# Antibody swaps against an Arsenicicoccus protein

The target is a thiamine-binding protein domain-containing protein from Arsenicicoccus.

Target sequence: MLFAFSIAPATAADESGSVSDAVADVIQVVRDSGLPHRTDAMFTTVEGEWDECLAVIKRACEACAEHSPRVSLVLKADLRPGRTGELDGKLERLEARLAERSS

Starting antibody Fv, numbered sequentially along each chain: VH: QVQLVQSGAEVKKPGASVKVSCKAFGYTFTSHAMHWVRQAPGQGLEWVGWIYPKYGWTNYAQKFQGRVTMTRDTSISTAYMELSRLRSDDTAVYYCARLNVYGDTQIGLDYWGQGTMVTVSS VL: DIQMTQSPSSVSASVGDRVTIACRASQSISKNLNWYQQRPGKAPQLLIYAISNLHSGVPSRFSGSGSGTDFTLTINSLQPEDFATYYCQQMGYYSSTFGGGTKLEIK

The two are predicted to dock like this:
Amino acid sequence: MLFAFSIAPATAADESGSVSDAVADVIQVVRDSGLPHRTDAMFTTVEGEWDECLAVIKRACEACAEHSPRVSLVLKADLRPGRTGELDGKLERLEARLAERSS
Amino acid sequence: QVQLVQSGAEVKKPGASVKVSCKAFGYTFTSHAMHWVRQAPGQGLEWVGWIYPKYGWTNYAQKFQGRVTMTRDTSISTAYMELSRLRSDDTAVYYCARLNVYGDTQIGLDYWGQGTMVTVSS
Amino acid sequence: DIQMTQSPSSVSASVGDRVTIACRASQSISKNLNWYQQRPGKAPQLLIYAISNLHSGVPSRFSGSGSGTDFTLTINSLQPEDFATYYCQQMGYYSSTFGGGTKLEIK
């Protein structure tokens, strides 16, 4: 299953440093989880089972909450039980098909 | 220079509790999860759980849920594992082990304590 | 929980032999598959992480491979110090599971 999410402190503290620390702690929670993941400009995507992924996302929100009284979460899920390797496999399959078109 | 030093051997009666300590040296204690793993005599490795010292978060193996409590004292860089309602089949060496993560890659349990023998006998 | 089944439970081999140890997960797992070496009376030591990456200081005669449910540790040109017990481990967020171990003995 894939879970794409964005977590942000919803209330600007007295400063940009506090926002940067919150974002860093969120990213570190994901890295420490051991789940396959990828971070782009807007979202972090994790791959795993429902309970594991949601537990990691919840704890990422809790880490963000150490820096802000309000936390914003946006979450999208692609629920495909029993599938693994989708995080990398989707991109690899797309790139392989695009390469076929070039020649 | 990373080192994990555990408390000494314990002998307990069935029904008692034991608390094993693990003191960390040579790294930032709050930045790494601490795992606990046990090994009964002549047997394999069995995962007990982990604690994340920065926030005090824990996850326990289902088998130990309700009997194990993991805590830490960040001021002395020490993790604790307490196991209650001891049975003879809890006789094992109990290890603490540090989880290492580099970037997006989980390295695994790269440093282990020396182990603490816990003997449960009547 | 994910069950990890190691085979064989023991193997006898001579110095210079190639040894292969298998580890099977009860369901497909991600890249968090590690291998540990344990010498008698010692704590385990990390050998391989993320299926195939050698931990610092591990000799190149060790290699790991696999995907999905099936994983392999290979030791090429066995040395006297390699006679030990080997464990695979899957590591998830909620829980982790070790294989039952493979004891590598001198023939």

All structures and effects on binding here are computed, not measured.

## Design 1

Q: Would heavy-chain D104Y be expected to raise or lower binding relative to the starting antibody?

A: Lower it, most likely. In CDR-H3, D104 forms a salt bridge with target R31 and a hydrogen bond with target H37. The variant cannot be placed reliably, but a bulky ring may fit poorly here.

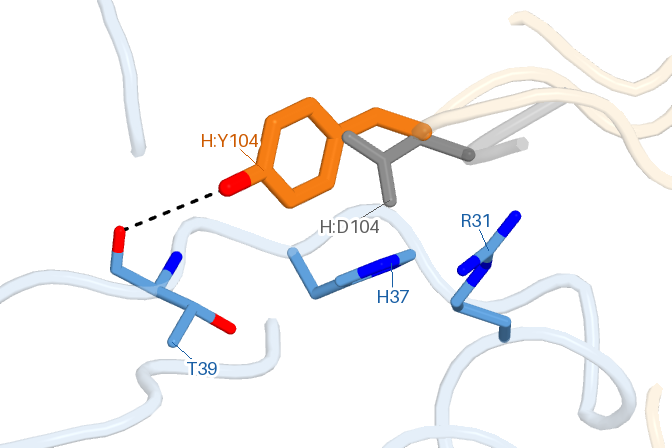
Heavy-chain D104Y near target R31, H37 and T39, with the old side chain gray, the new one orange and target residues blue. Throughout, dashed lines are the polar contacts of just the one model drawn; the text goes by what most predictions agree on, which may be fewer bonds.

## Design 2

Q: Is heavy-chain V101I a predicted gain, loss or neutral change for binding?

A: A loss. V101 in CDR-H3 rests against target R31. Isoleucine adds just one carbon, and without a dependable structure the cause is unclear.

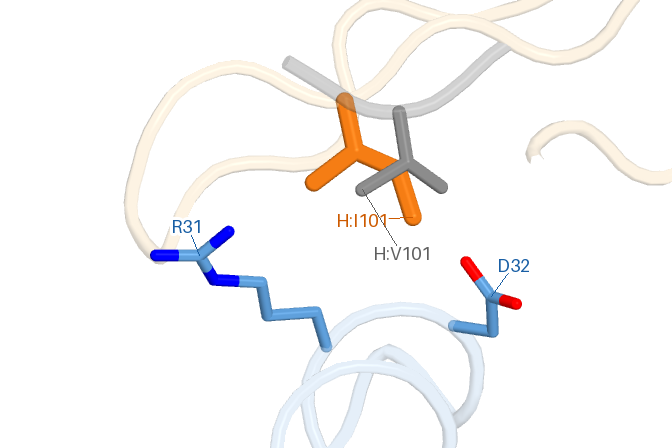
Heavy-chain V101I beside target R31 and D32.

## Design 3

Q: Is predicted binding preserved, improved or reduced following heavy-chain G103Q + light-chain N32V+Y93T?

A: Reduced. Heavy-chain G103 only grazes target R31, but light-chain N32 hydrogen-bonds to the target's G34 backbone, and Y93 in CDR-L3 lies against target S33, A55, V56 and R59. Valine lacks a polar group and threonine lacks the ring's reach, though the new contacts are uncertain and no single swap can be blamed.

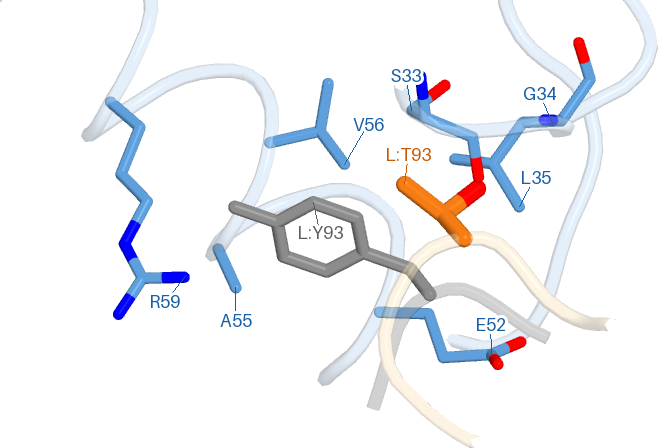
Light-chain Y93T, overlaid on the incumbent's pose, near target S33, A55, V56 and R59.

## Design 4

Q: Heavy-chain K54H + light-chain S30W+N32D: keep or toss?

A: Toss; predicted binding worsens. K54 in CDR-H2 pairs with target D25, while S30 and N32 in CDR-L1 meet target P36 and G34. No clear arrangement emerges for the variant. Mostly uncharged histidine could forfeit the salt bridge, but either light-chain swap might also hurt.

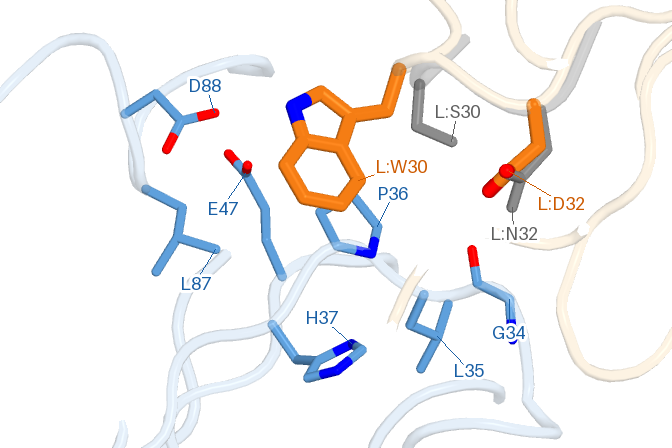
Light-chain S30W+N32D, overlaid on the incumbent's pose, near target G34, L35 and P36.

## Design 5

Q: Does light-chain S28D+S30N+Y93W impair modelled binding?

A: Yes, it does. The swaps alter the binder's S28, hydrogen-bonded to target T84, its S30, beside target P36, and its broadly engaged Y93. Where the replacements settle is unresolved, and their effects cannot be separated.

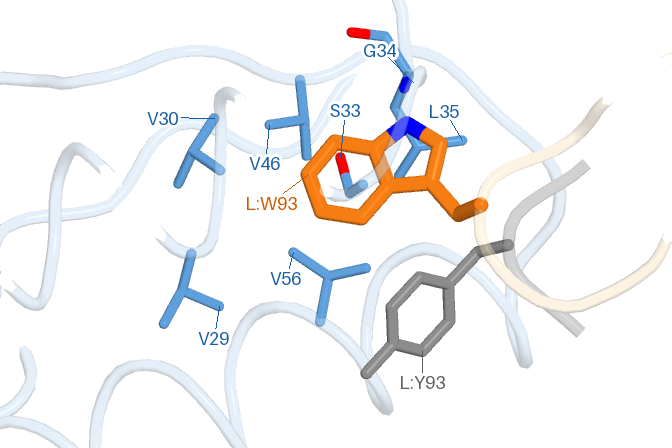
Light-chain Y93W, overlaid on the incumbent's pose, near target V29, S33 and V56.

## Design 6

Q: Does heavy-chain Y52D+V101I + light-chain Y94H sacrifice predicted binding strength?

A: Yes, it does. Heavy-chain Y52 hydrogen-bonds to target D32, which an aspartate might repel. Light-chain Y94 covers target D51, E52 and A55. The new contacts are unknown, and V101I already fares worse alone in this background.

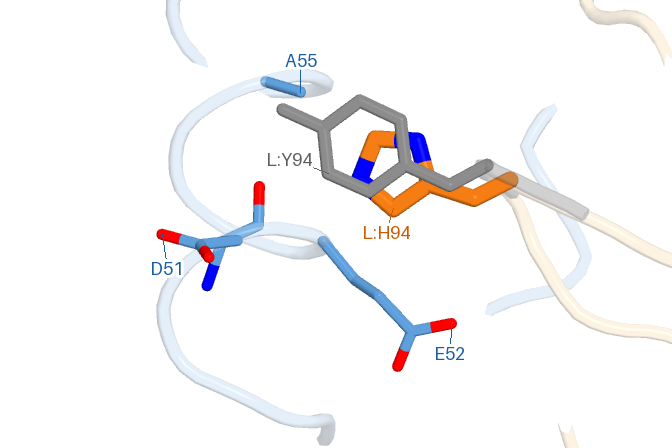
Light-chain Y94H beside target D51, E52 and A55.

## Design 7

Q: Relative to the incumbent, would light-chain Y93W alone be expected to raise or lower binding?

A: Lower it, most likely. Besides packing, the tyrosine hydrogen-bonds to target R59. Tryptophan is larger and lacks the hydroxyl. It yields no trustworthy structure, suggesting that aromatic character alone is insufficient.

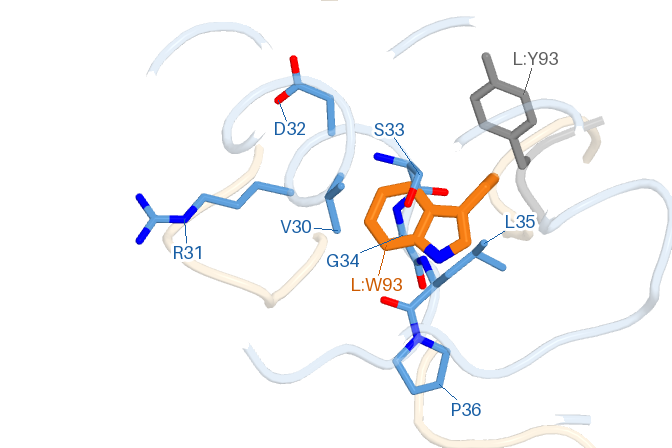
Light-chain Y93W, overlaid on the incumbent's pose, near target S33, G34 and L35.

## Design 8

Q: For predicted binding, is heavy-chain D104G a gain, loss or neutral?

A: A gain, and it becomes the incumbent. Glycine gives up aspartate's bonds to target R31 and H37 and merely brushes both. Packing also disappears between heavy-chain V101 and target R31, and between CDR-L1 and target G34 and P36. These losses do not explain the gain; perhaps glycine lets CDR-H3 adopt a less strained shape.

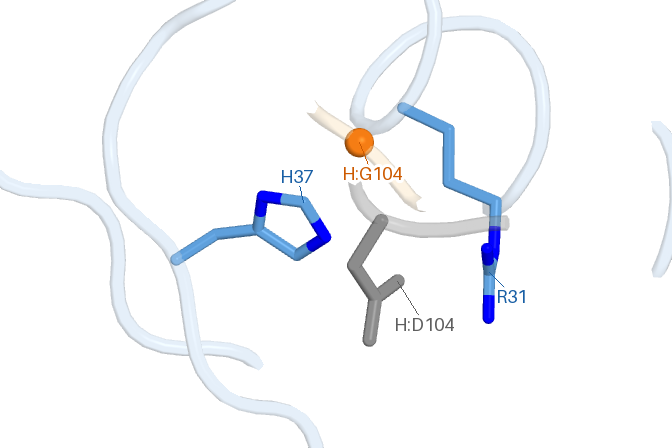
Heavy-chain D104G beside target R31 and H37.

## Design 9

Q: Is computed binding preserved, improved or reduced following heavy-chain I107L?

A: Preserved. Neither side chain at this CDR-H3 position consistently reaches the target. Light-chain Y93 stops packing against target R59, at no evident cost. The incumbent stays.

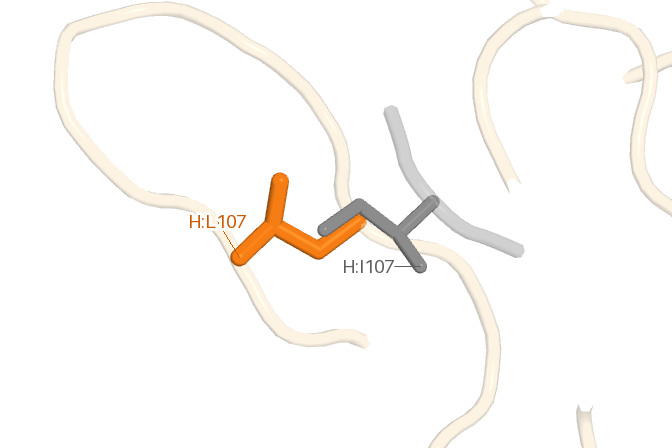
Heavy-chain I107L, with no target residue close enough to draw.

## Design 10

Q: Heavy-chain S31P+G103R + light-chain Y93F: keep or toss?

A: Toss; predicted binding worsens sharply. Heavy-chain S31 and G103 have little contact to lose, but proline restricts the backbone and arginine adds bulk and charge. Phenylalanine lacks the hydroxyl for bonding to target R59. With the new geometry unsettled, any of these could matter.

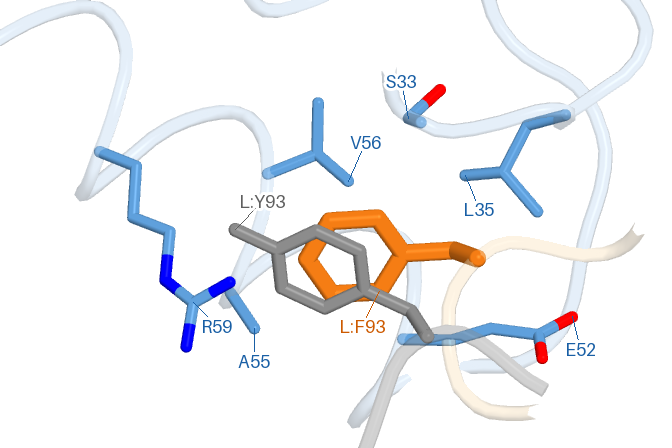
Light-chain Y93F near target S33, E52, V56 and R59.

## Design 11

Q: Does heavy-chain W57E+G103W+Q106Y impair predicted binding?

A: Yes, severely. W57 in CDR-H2 lies against target V29 and R59 and hydrogen-bonds to target E62, while heavy-chain Q106 bonds to the target's S33 backbone. The variant has no reliable placement. Glutamate plausibly loses packing and repels target E62, and the new CDR-H3 rings may crowd the loop.

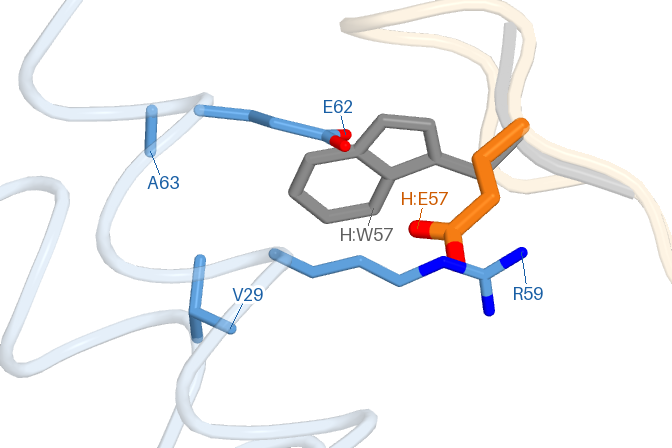
Heavy-chain W57E, overlaid on the incumbent's pose, near target V29, R59 and E62.

## Design 12

Q: Does light-chain Y93D sacrifice computed binding strength?

A: Yes, a great deal. Its contacts cannot be assigned, but aspartate is probably too short to replace the ring against target A55 and V56, and would bring negative charge near target E52.

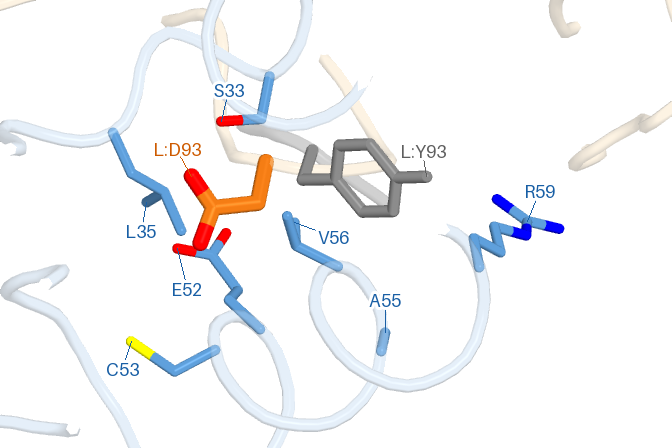
Light-chain Y93D, overlaid on the incumbent's pose, near target E52, A55, V56 and R59.

## Design 13

Q: Would heavy-chain V101I+I107L + light-chain Y94L be expected to raise or lower binding against the incumbent?

A: Raise it, most likely, and all three swaps carry forward. Heavy-chain I101 meets target D32, as valine does in the preceding incumbent, and heavy-chain L107 makes no lasting contact. Light-chain L94 keeps the packing against target D51 and E52 but loses A55.

The contacts offer no clear explanation, and no swap earns sole credit. V101I loses in Design 2, so either its effect depends on context or its companions outweigh it.

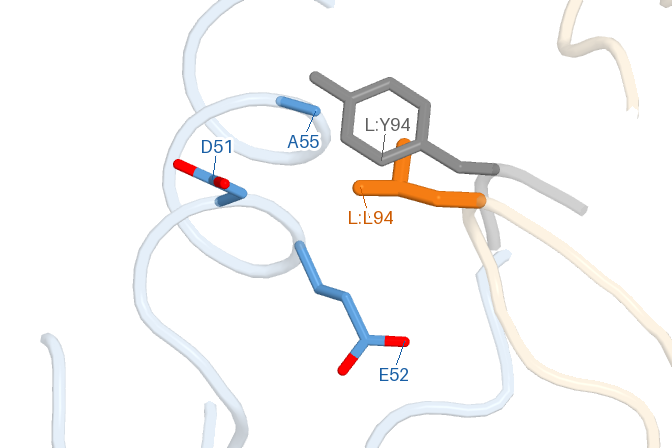
Light-chain Y94L beside target D51, E52 and A55.

## Design 14

Q: Is heavy-chain W57Y+N59F + light-chain L94I a predicted gain, loss or neutral change?

A: A large loss. The heavy-chain swaps shrink the ring against target V29 and remove an amide bonded to target R59. The light-chain swap shifts a branch point beside target D51 and E52. Without a credible structure, each remains suspect.

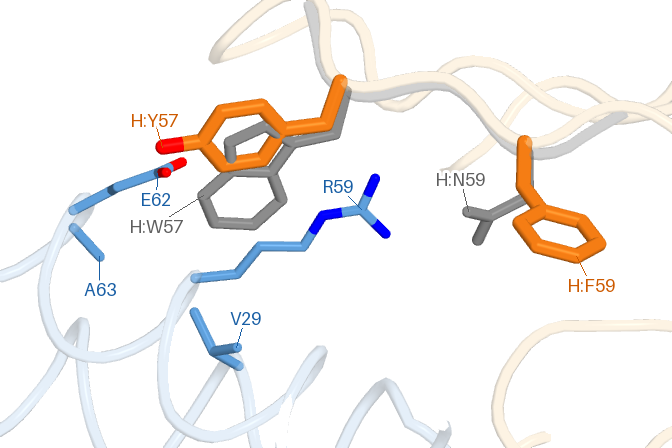
Heavy-chain W57Y+N59F, overlaid on the incumbent's pose, near target V29, R59 and E62.

## Design 15

Q: Is modelled binding preserved, improved or reduced following heavy-chain T105S?

A: Preserved. This CDR-H3 threonine has no stable target contact, and serine only skims target R31, so the methyl group seems unimportant. The incumbent stays.

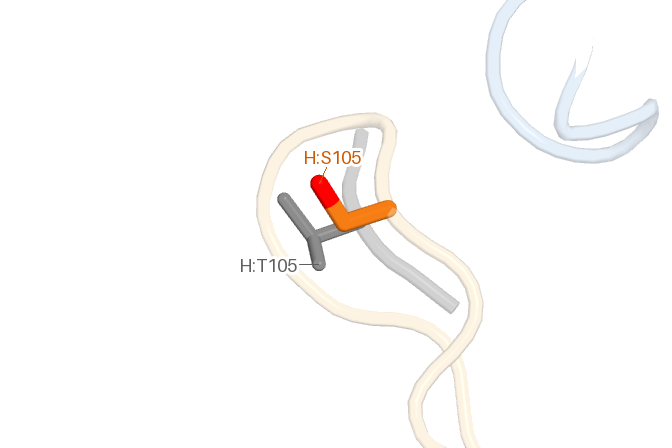
Heavy-chain T105S, with no target residue near enough to show.

## Design 16

Q: Heavy-chain N59D+G104E+Q106V: keep or toss?

A: Either; predicted binding is about the same, so the incumbent stays. Heavy-chain D59 turns a hydrogen bond with target R59 into a salt bridge, and E104 adds packing against target R31 and H37. Heavy-chain V106 loses glutamine's bond to the target's D32 backbone and most contact with G34. These effects may cancel.

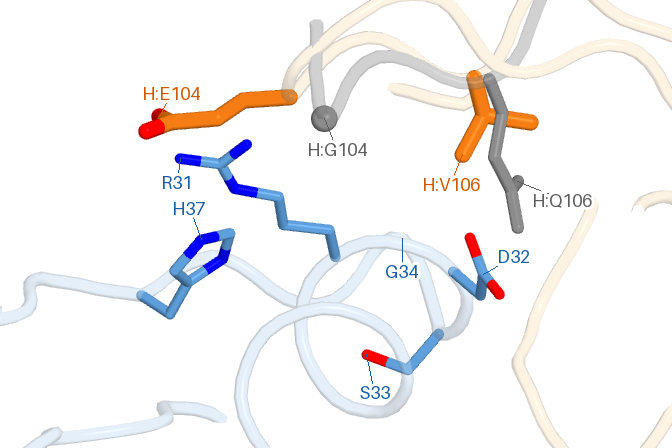
Heavy-chain G104E+Q106V near target R31, D32, G34 and H37.

## Design 17

Q: Does heavy-chain N100T impair predicted binding?

A: No; it is left intact. Neither residue at this CDR-H3 position steadily engages the target, and the swap is not adopted.

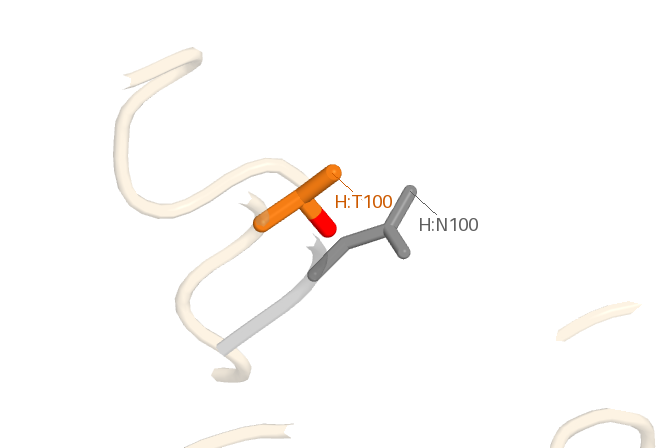
Heavy-chain N100T, with no target residue within drawing range.

## What the predictions favor

Design 13 is the best overall, carrying heavy-chain V101I+D104G+I107L + light-chain Y94L. Its predicted binding is far better than the starting antibody's, and its interface is modelled with moderate confidence.

Final sequence: VH: QVQLVQSGAEVKKPGASVKVSCKAFGYTFTSHAMHWVRQAPGQGLEWVGWIYPKYGWTNYAQKFQGRVTMTRDTSISTAYMELSRLRSDDTAVYYCARLNIYGGTQLGLDYWGQGTMVTVSS VL: DIQMTQSPSSVSASVGDRVTIACRASQSISKNLNWYQQRPGKAPQLLIYAISNLHSGVPSRFSGSGSGTDFTLTINSLQPEDFATYYCQQMGYLSSTFGGGTKLEIK

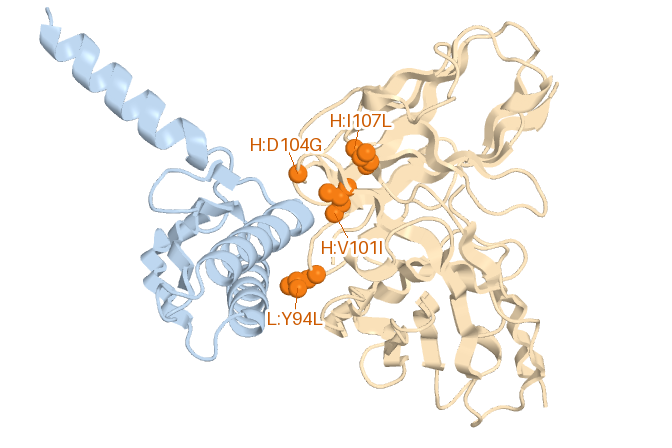
The final complex, with the target pale blue, the binder pale orange and side chains that differ from the start as orange spheres.

The predictions favor tyrosine at light-chain 93, against target S33, A55, V56 and R59. They also favor tryptophan at heavy-chain 57, against target V29, R59 and E62, though that evidence comes only from combined swaps.

Around these rings, the model retains polar partners: heavy-chain K54 for target D25, Y52 for target D32, and N59 and the T58 backbone for target R59. Heavy-chain Q106 and light-chain N32 offer amides to the target's backbone. Heavy-chain Y55 supplies a ring against target A63 and E66, while aliphatic side chains suffice at heavy-chain 101 and light-chain 94.

At heavy-chain 104, glycine is favored over aspartate despite the lost salt bridge. The predictions argue against tyrosine there, against tryptophan or aspartate at light-chain 93, and, more tentatively, against placing acidic side chains beside target D32 or E62.